# Designing an antibody Fv against a type III effector

The target is a type III effector from Gammaproteobacteria, possibly a single domain of it. Its site combines helices, strands and loops, offering both aromatic side chains and exposed backbone.

Target sequence: METLLAKLKSHPQTVSFTEVITIIEQNYTYQPTAFTNGLGNDTLFNEAGTNEGSCRIFAFAKLNQLSEAETLACFGDYYRNDVLQHPDATDHQNIRHFMKYGWQGIQFDSPPLEERACA

Starting Fv: VH: QVQLVQSGAEVKKPGASVKVSCKASGYTFTRYLIHWVRQAPGQGLEWMGRILPSLNQTKYAPRLQDRVTMTRDTSTSTVYMELSSLRSEDTAVYYCARLDAVSKKYPGGKTYWGQGTTVTVSS VL: DVVMTQSPLSLPVTLGQPASISCKSSQSIDNGLDPPLLNWFQQRPGQSPRRLIYKVSNRDSGVPDRFSGSGSGTDFTLKISRVEAEDVGVYYCMQNNQNPLTFGQGTRLEIK

Structure prediction before any mutation:
């Protein structure tokens, strides 16, 4: 976990989505949780059990006080390639909404991640 | 027990509108999507749209979006589907459903279907 | 729209024998971030549909273990290891990855 957090600060462009998900699964237990992303009429509702990669990443980033830029880096090539290279596309709506609204748009119904009780 | 109870069968003429109700009970009404799915006689299932009661947010199937309206009344835990400008091909059984992404093994999730409402459009 | 194409559309099976139903999507429903929201439903004669499988391979509560799902990308399969009389009905795949949600045409399973 510490290596990932340092990598996000020094070489965020090298972070892969799979790497982040692996670290989250190793350090946290996850439960399906509904969350909203965005503000007003543009709020994106994510029902529990959907968009679970985004749910894990936003929860992980919130718990570790990551910046918006560090949080976006956790999506790896889904952010750098799929979203940034295709600004008019409609895929990855959670990434695109977070780019627009940042942290003020993220609300969880309950905590989706709990630290594992190891050691 | 989660239940979705729909209004009764309807017979309509072409050009009219129909409004089907779906009363929910046994769960927190405002926190779950309600979907509408229809099935014409001898045909497969067609998704019409869904509503999130807490935010009054709707999504409609593109080929129906000009004719369908979904609303809710939180005080009675009821959703409504209204289909206008009816045609004979709108003759179908209309279902409301919870189509949750996860099973009851996880908090908040399972599928539940209303009993269906037969709508017949004939001249 | 994502078109879901099932085959076969009619599936006569001898009691006790296996059955297999294919569902193909017109585009990948695997976005790489999450498992596909690919579901299988059973509709017995005169009844509302019920879900058998969610997220490709997870059996819903109360579904017998003779039902299994598999697949990825555009190719998905429902298998029944030994068909029983109560399995008669129409089976639908459905994707919930993107709007509009879309169902396959249905596969009618009948006992020979």

Numbering is sequential along each chain, with antibody residues labelled heavy or light. Every structure and effect on binding described here comes from computation, not experiment.

Initially, the heavy chain covers target T43, F45, E47 and G49 and reaches D109. The light chain follows target G49 through G53 and meets F17, Y78 and H92. Each trial mutates the reference, the best design so far.

## Light-chain loops along the target backbone

Light N31Y/D34Y, applied to the starting design, yields a far looser predicted binder. Light D34 had rested against target N51 and hydrogen-bonded to the backbone of E52 and G53, while light N31 only grazed target Y78 and H92. Aspartate suits the exposed amides at a helix's start, which tyrosine probably cannot satisfy, but the variant has no reliable pose to inspect.

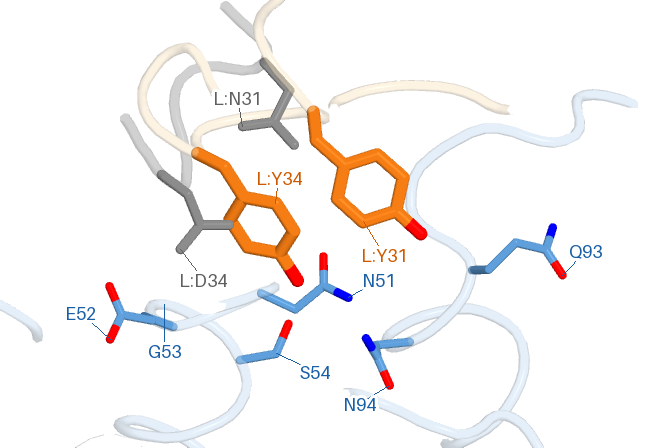
Light N31Y/D34Y is overlaid on the earlier pose, with old side chains gray, new ones orange, and target N51, E52, G53, S54, Q93 and N94 blue. These views use one predicted model apiece and draw its polar contacts as dashes; the text counts only contacts that most of the models share.

Heavy L55F/Y106P with light K55G is worth a look, because it severely impairs predicted binding. Light K55 had formed a salt bridge with target E52 and a hydrogen bond to the G49 backbone, whereas the two heavy residues made little contact. Losing the lysine is a plausible cause, though proline could also distort CDR-H3. The variant cannot be placed with confidence.

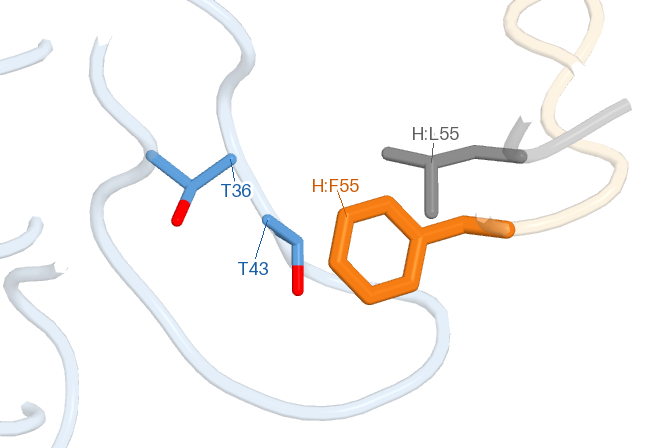
Heavy L55F is shown with target T36 and T43.

## Around target E47, Y78 and T43

With heavy R31K/D100T and light N31D, modelled engagement intensifies, and this variant becomes the reference. Heavy D100 had held a negative charge beside target E47, where threonine now packs, plausibly relieving repulsion. Heavy K31 gives up arginine's salt bridge to target D109, light D31 settles against target H92, and heavy V102 gains contact with target P32. The trial does not separate these contributions.

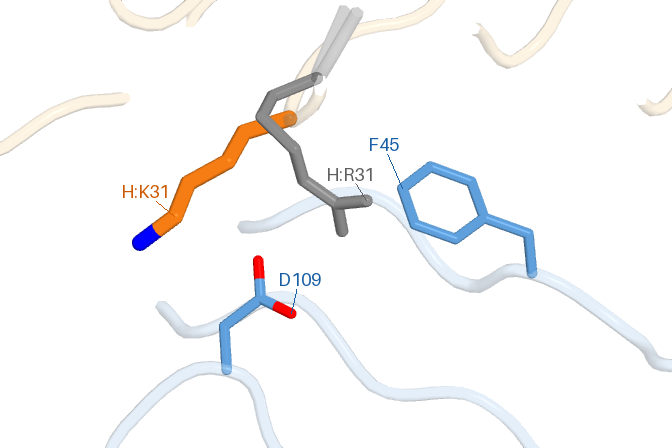
Heavy R31K is shown with target F45 and D109.

Predicted affinity after light G32Y stands far below that of the reference. The backbone hydrogen bond to target Y78 survives and the new ring leans on that residue, but light D31 loses contact with target H92. These changes hardly explain so large a drop.

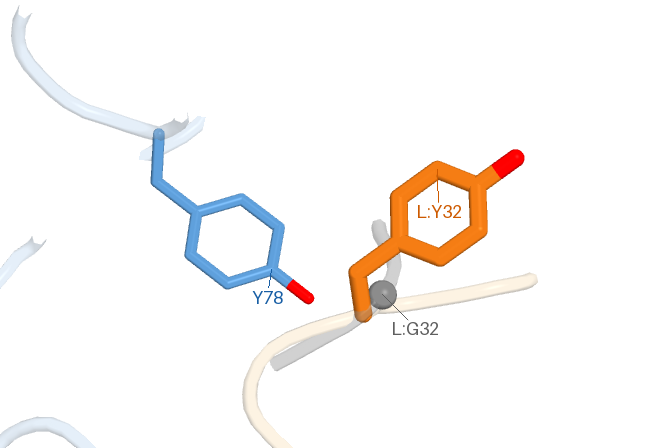
Light G32Y is shown with target Y78.

Heavy Q57L yields a tighter predicted binder and is carried forward. In CDR-H2, glutamine's hydrogen bond to the target T43 backbone gives way to leucine packing against the same residue. An exposed hydrogen bond competes with water, so nonpolar contact may be worth more here.

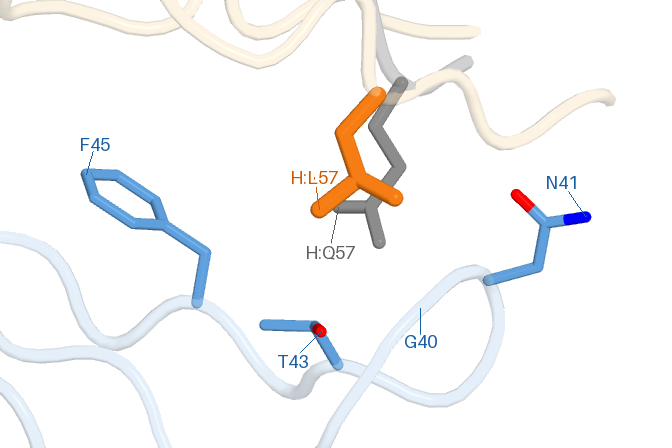
Heavy Q57L appears with target G40, N41, T43 and F45.

Heavy K31R/K104R with light D31N is instructive because it leaves predicted binding about the same, so the reference stays. Heavy R31 restores the salt bridge to target D109, heavy R104 brushes target Q31, and light N31 still meets target H92. Two earlier mutations are reversed without evident cost, which points indirectly to heavy D100T as the useful member of that trio.

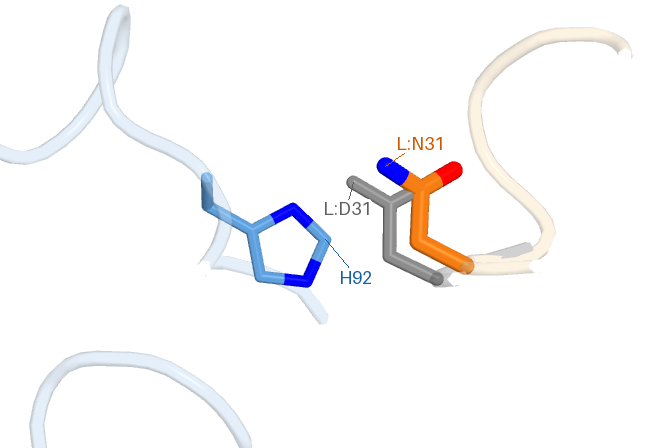
Light D31N is shown with target H92.

## The stretch from target T43 to G53

With heavy L57N and light D34P, modelled engagement wanes. Heavy N57 only skims target G40 and T43, and proline gives up light D34's hold on target N51, E52 and G53. The pose shifts: light D31 moves from target H92 to N51 and G53, heavy K59 pairs with target D42, and light L33 leaves target Y78. The new contacts apparently fail to repay the losses.

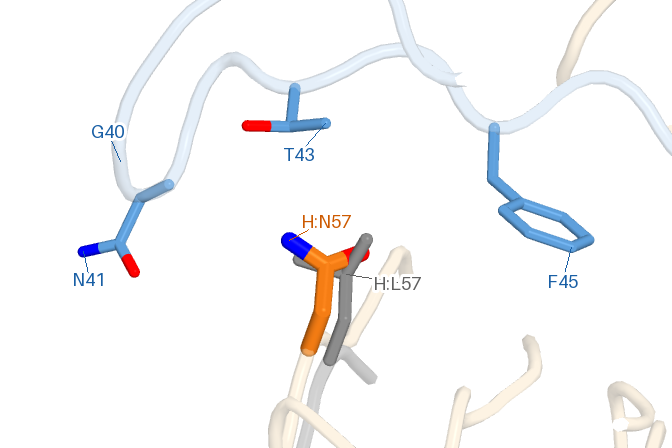
Heavy L57N appears with target G40, N41, T43 and F45.

Computed affinity after light L37T/K55F stands below that of the reference. The shorter threonine no longer reaches target T50, and phenylalanine can supply neither the salt bridge to target E52 nor the hydrogen bond to G49. Either loss could matter, and a new contact between heavy Y106 and target P32 does not compensate.

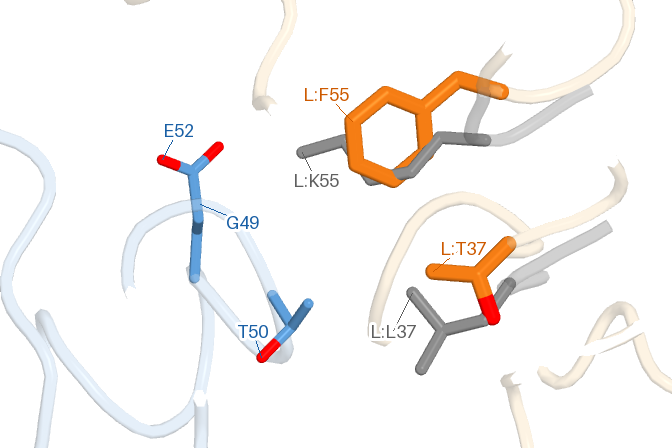
Light L37T/K55F is shown with target G49, T50 and E52.

## Nonpolar patches at target F45 and F17

Heavy L52E/V102L with light G32N yields a far looser predicted binder, with no dependable pose. Heavy L52 had lain against target F45, heavy V102 against target P32 and A48, and the light G32 backbone had bonded to target Y78. Burying a carboxylate against phenylalanine is probably costly, though the other two mutations may add crowding.

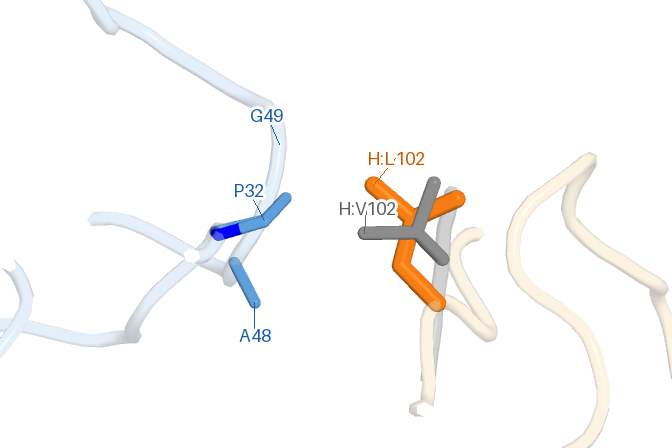
Heavy V102L appears with target P32, A48 and G49.

Heavy L52H with light L33R deserves attention because it sharply impairs predicted binding. Both leucines had covered aromatic rings, heavy L52 at target F45 and light L33 at target F17 and Y78. Polar or charged replacements likely suit these patches poorly, although no trustworthy pose emerges to show how.

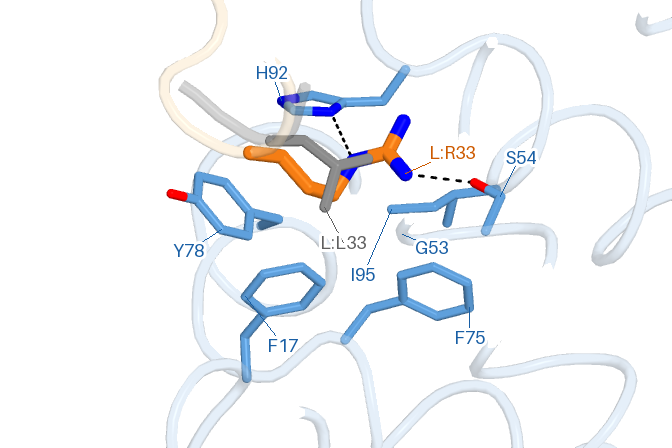
Light L33R is shown with target residues including F17, F75, Y78 and H92.

With light L33V/L37H/Q98N, expected engagement weakens. Light V33 keeps target F17 and picks up I21 and G53, but leaves Y78, while light D31 loses target H92. Light H37 retains target T50 and adds a hydrogen bond to the G49 backbone, and light N98 remains peripheral. Reduced aromatic contact may outweigh the additions.

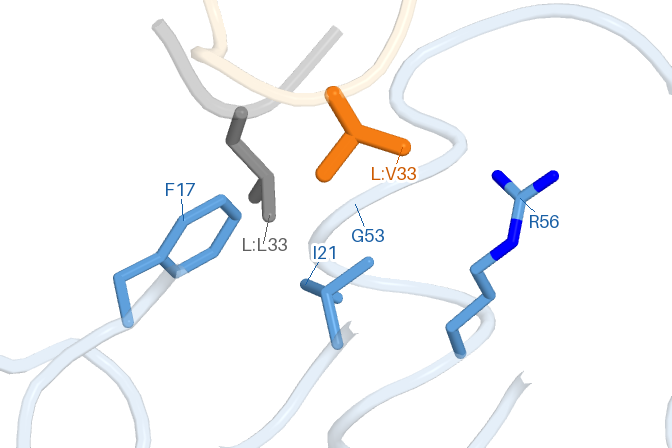
Light L33V, with the old binder overlaid on the new pose, appears with target F17, I21, G53 and R56.

## The rim of the interface

Predicted affinity after light I29V stands about level with that of the reference, which is retained. Neither side chain makes lasting contact with the target, and CDR-L1 seems to tolerate the missing methyl group.

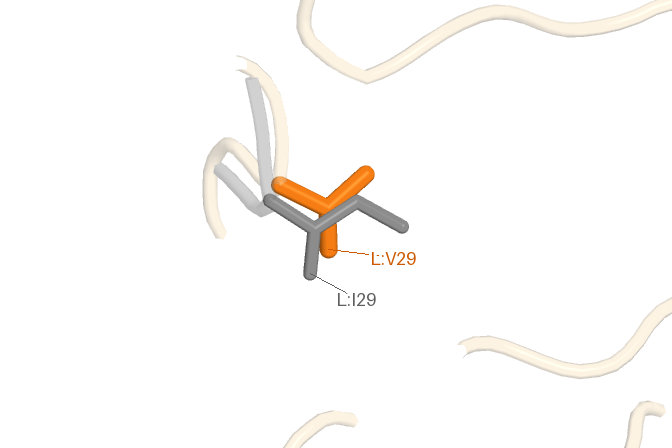
Light I29V is shown with no target residue close enough to draw.

Heavy T111D with light D31N yields a tighter predicted binder and becomes the reference. Heavy position 111 has no stable target contact before or after, and light N31 merely grazes target Y78 and H92, where aspartate had packed against H92. The gains lie elsewhere: heavy Y106 settles on target Q31 and P32, and light K55 on target G49. An indirect adjustment of the loops is possible, but neither mutation can be credited alone.

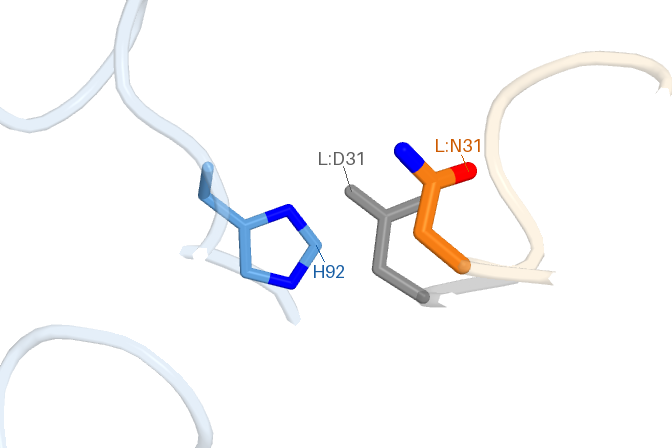
Light D31N appears beside target H92.

Heavy K31R is informative because it scarcely moves predicted binding, and lysine stays. Arginine restores the salt bridge to target D109, which lysine only brushes, and heavy T100 gains packing against target E47. The bridge apparently adds little, perhaps because pairing the charges barely repays the loss of their surrounding water.

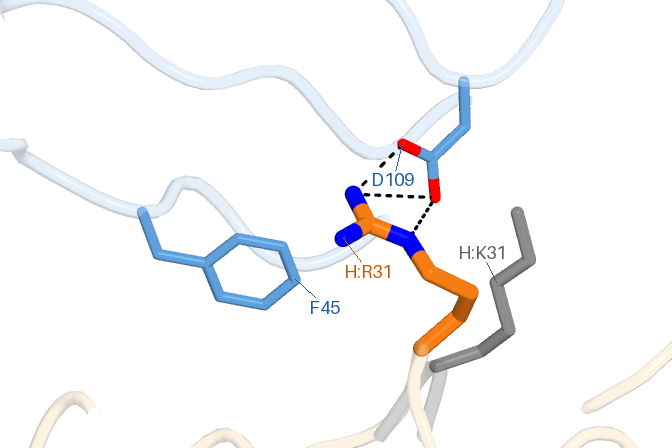
Heavy K31R is shown with target F45 and D109.

## CDR-L1 and the heavy-chain contacts at target F45 and E47

With heavy T100I and light L33I, modelled engagement wanes. In the reference, heavy T100 hydrogen-bonds to target E47. Isoleucine lacks the hydroxyl and loses that contact, while heavy Y106 leaves target Q31 and P32. Light I33 keeps leucine's partners, target F17, Y78 and H92, so the heavy mutation is the likelier cause.

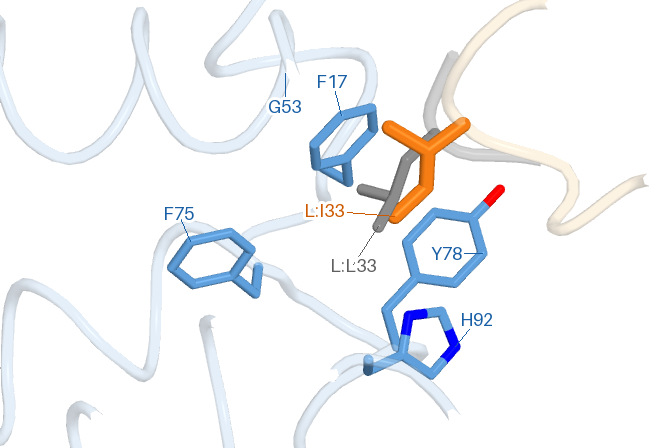
Light L33I appears with target F17, G53, F75, Y78 and H92.

Computed affinity after heavy T100S with light D34H stands below that of the reference. Serine keeps a hydroxyl yet hardly reaches target E47, suggesting that threonine's methyl helps orient the bond. Histidine stays against target N51 but loses the backbone bonds to E52 and G53. Either loss could outweigh light N31's closer contact with target H92.

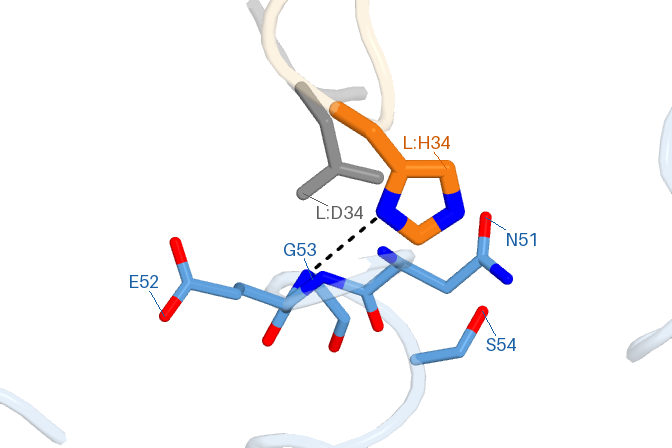
Light D34H is shown with target N51, E52, G53 and S54.

Heavy L33I/L52V with light G32Y yields a binder predicted to be roughly equivalent to the reference, which stays. Heavy I33 still covers target F45 and E47, and heavy V52 still meets F45. Light Y32 trades the backbone bond to target Y78 for packing against F17, Y78 and H92 and a hydrogen bond to H92. Light L33 moves from target Y78 toward T18 and I21, while light D34 loses target N51 and E52. This rearrangement may explain why a tyrosine that was costly alone is tolerated in this background.

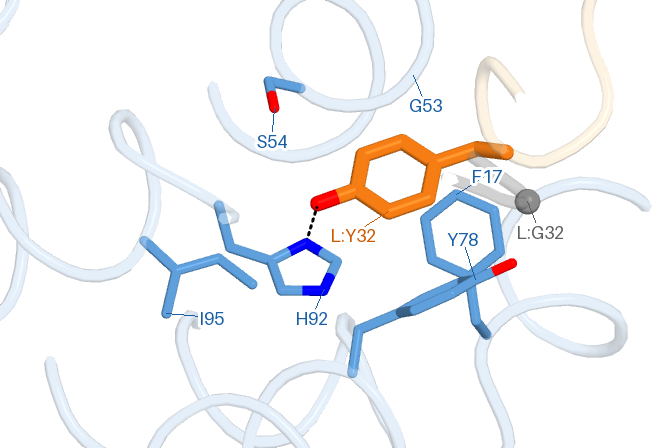
Light G32Y appears with target F17, G53, S54, Y78, H92 and I95.

## The whole interface

The best design carries heavy R31K/Q57L/D100T/T111D, with the light chain back at its starting sequence. It is predicted to bind far better than the start, through a confidently modelled interface.

Final Fv: VH: QVQLVQSGAEVKKPGASVKVSCKASGYTFTKYLIHWVRQAPGQGLEWMGRILPSLNLTKYAPRLQDRVTMTRDTSTSTVYMELSSLRSEDTAVYYCARLTAVSKKYPGGKDYWGQGTTVTVSS VL: DVVMTQSPLSLPVTLGQPASISCKSSQSIDNGLDPPLLNWFQQRPGQSPRRLIYKVSNRDSGVPDRFSGSGSGTDFTLKISRVEAEDVGVYYCMQNNQNPLTFGQGTRLEIK

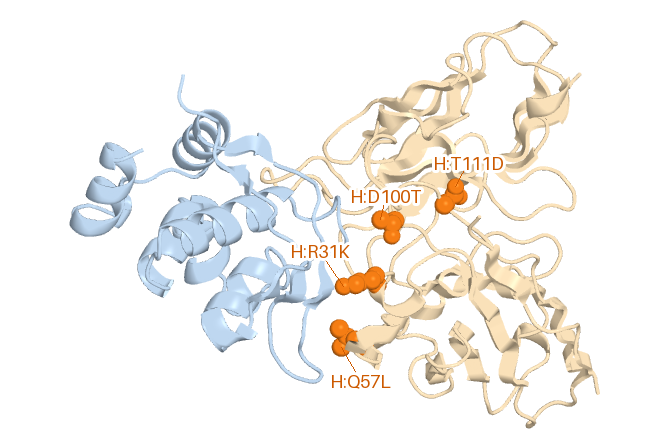
The final complex shows the target in pale blue and the binder in pale orange, with side chains that differ from the start as orange spheres.

On the heavy chain, the predictions favor aliphatic side chains at positions 33 and 52 over target F45, and leucine at 57 against target T43. Facing target E47, they favor threonine at heavy 100, since variants with aspartate, isoleucine or serine fare worse, though always alongside other changes. Heavy V102 and Y106 extend the packing around target P32, while heavy 31 accepts lysine or arginine.

On the light chain, they favor L33 among target F17, Y78 and H92, aspartate at 34 for the target E52 and G53 backbone, leucine at 37 on target T50, and lysine at 55 for target G49 and E52. Glycine is the safer choice at light 32, where bulk is tolerated only in some contexts. They discourage putting charge on the aromatic patches, placing an acid beside target E47, and removing the light-chain side chains that hydrogen-bond to the target's backbone.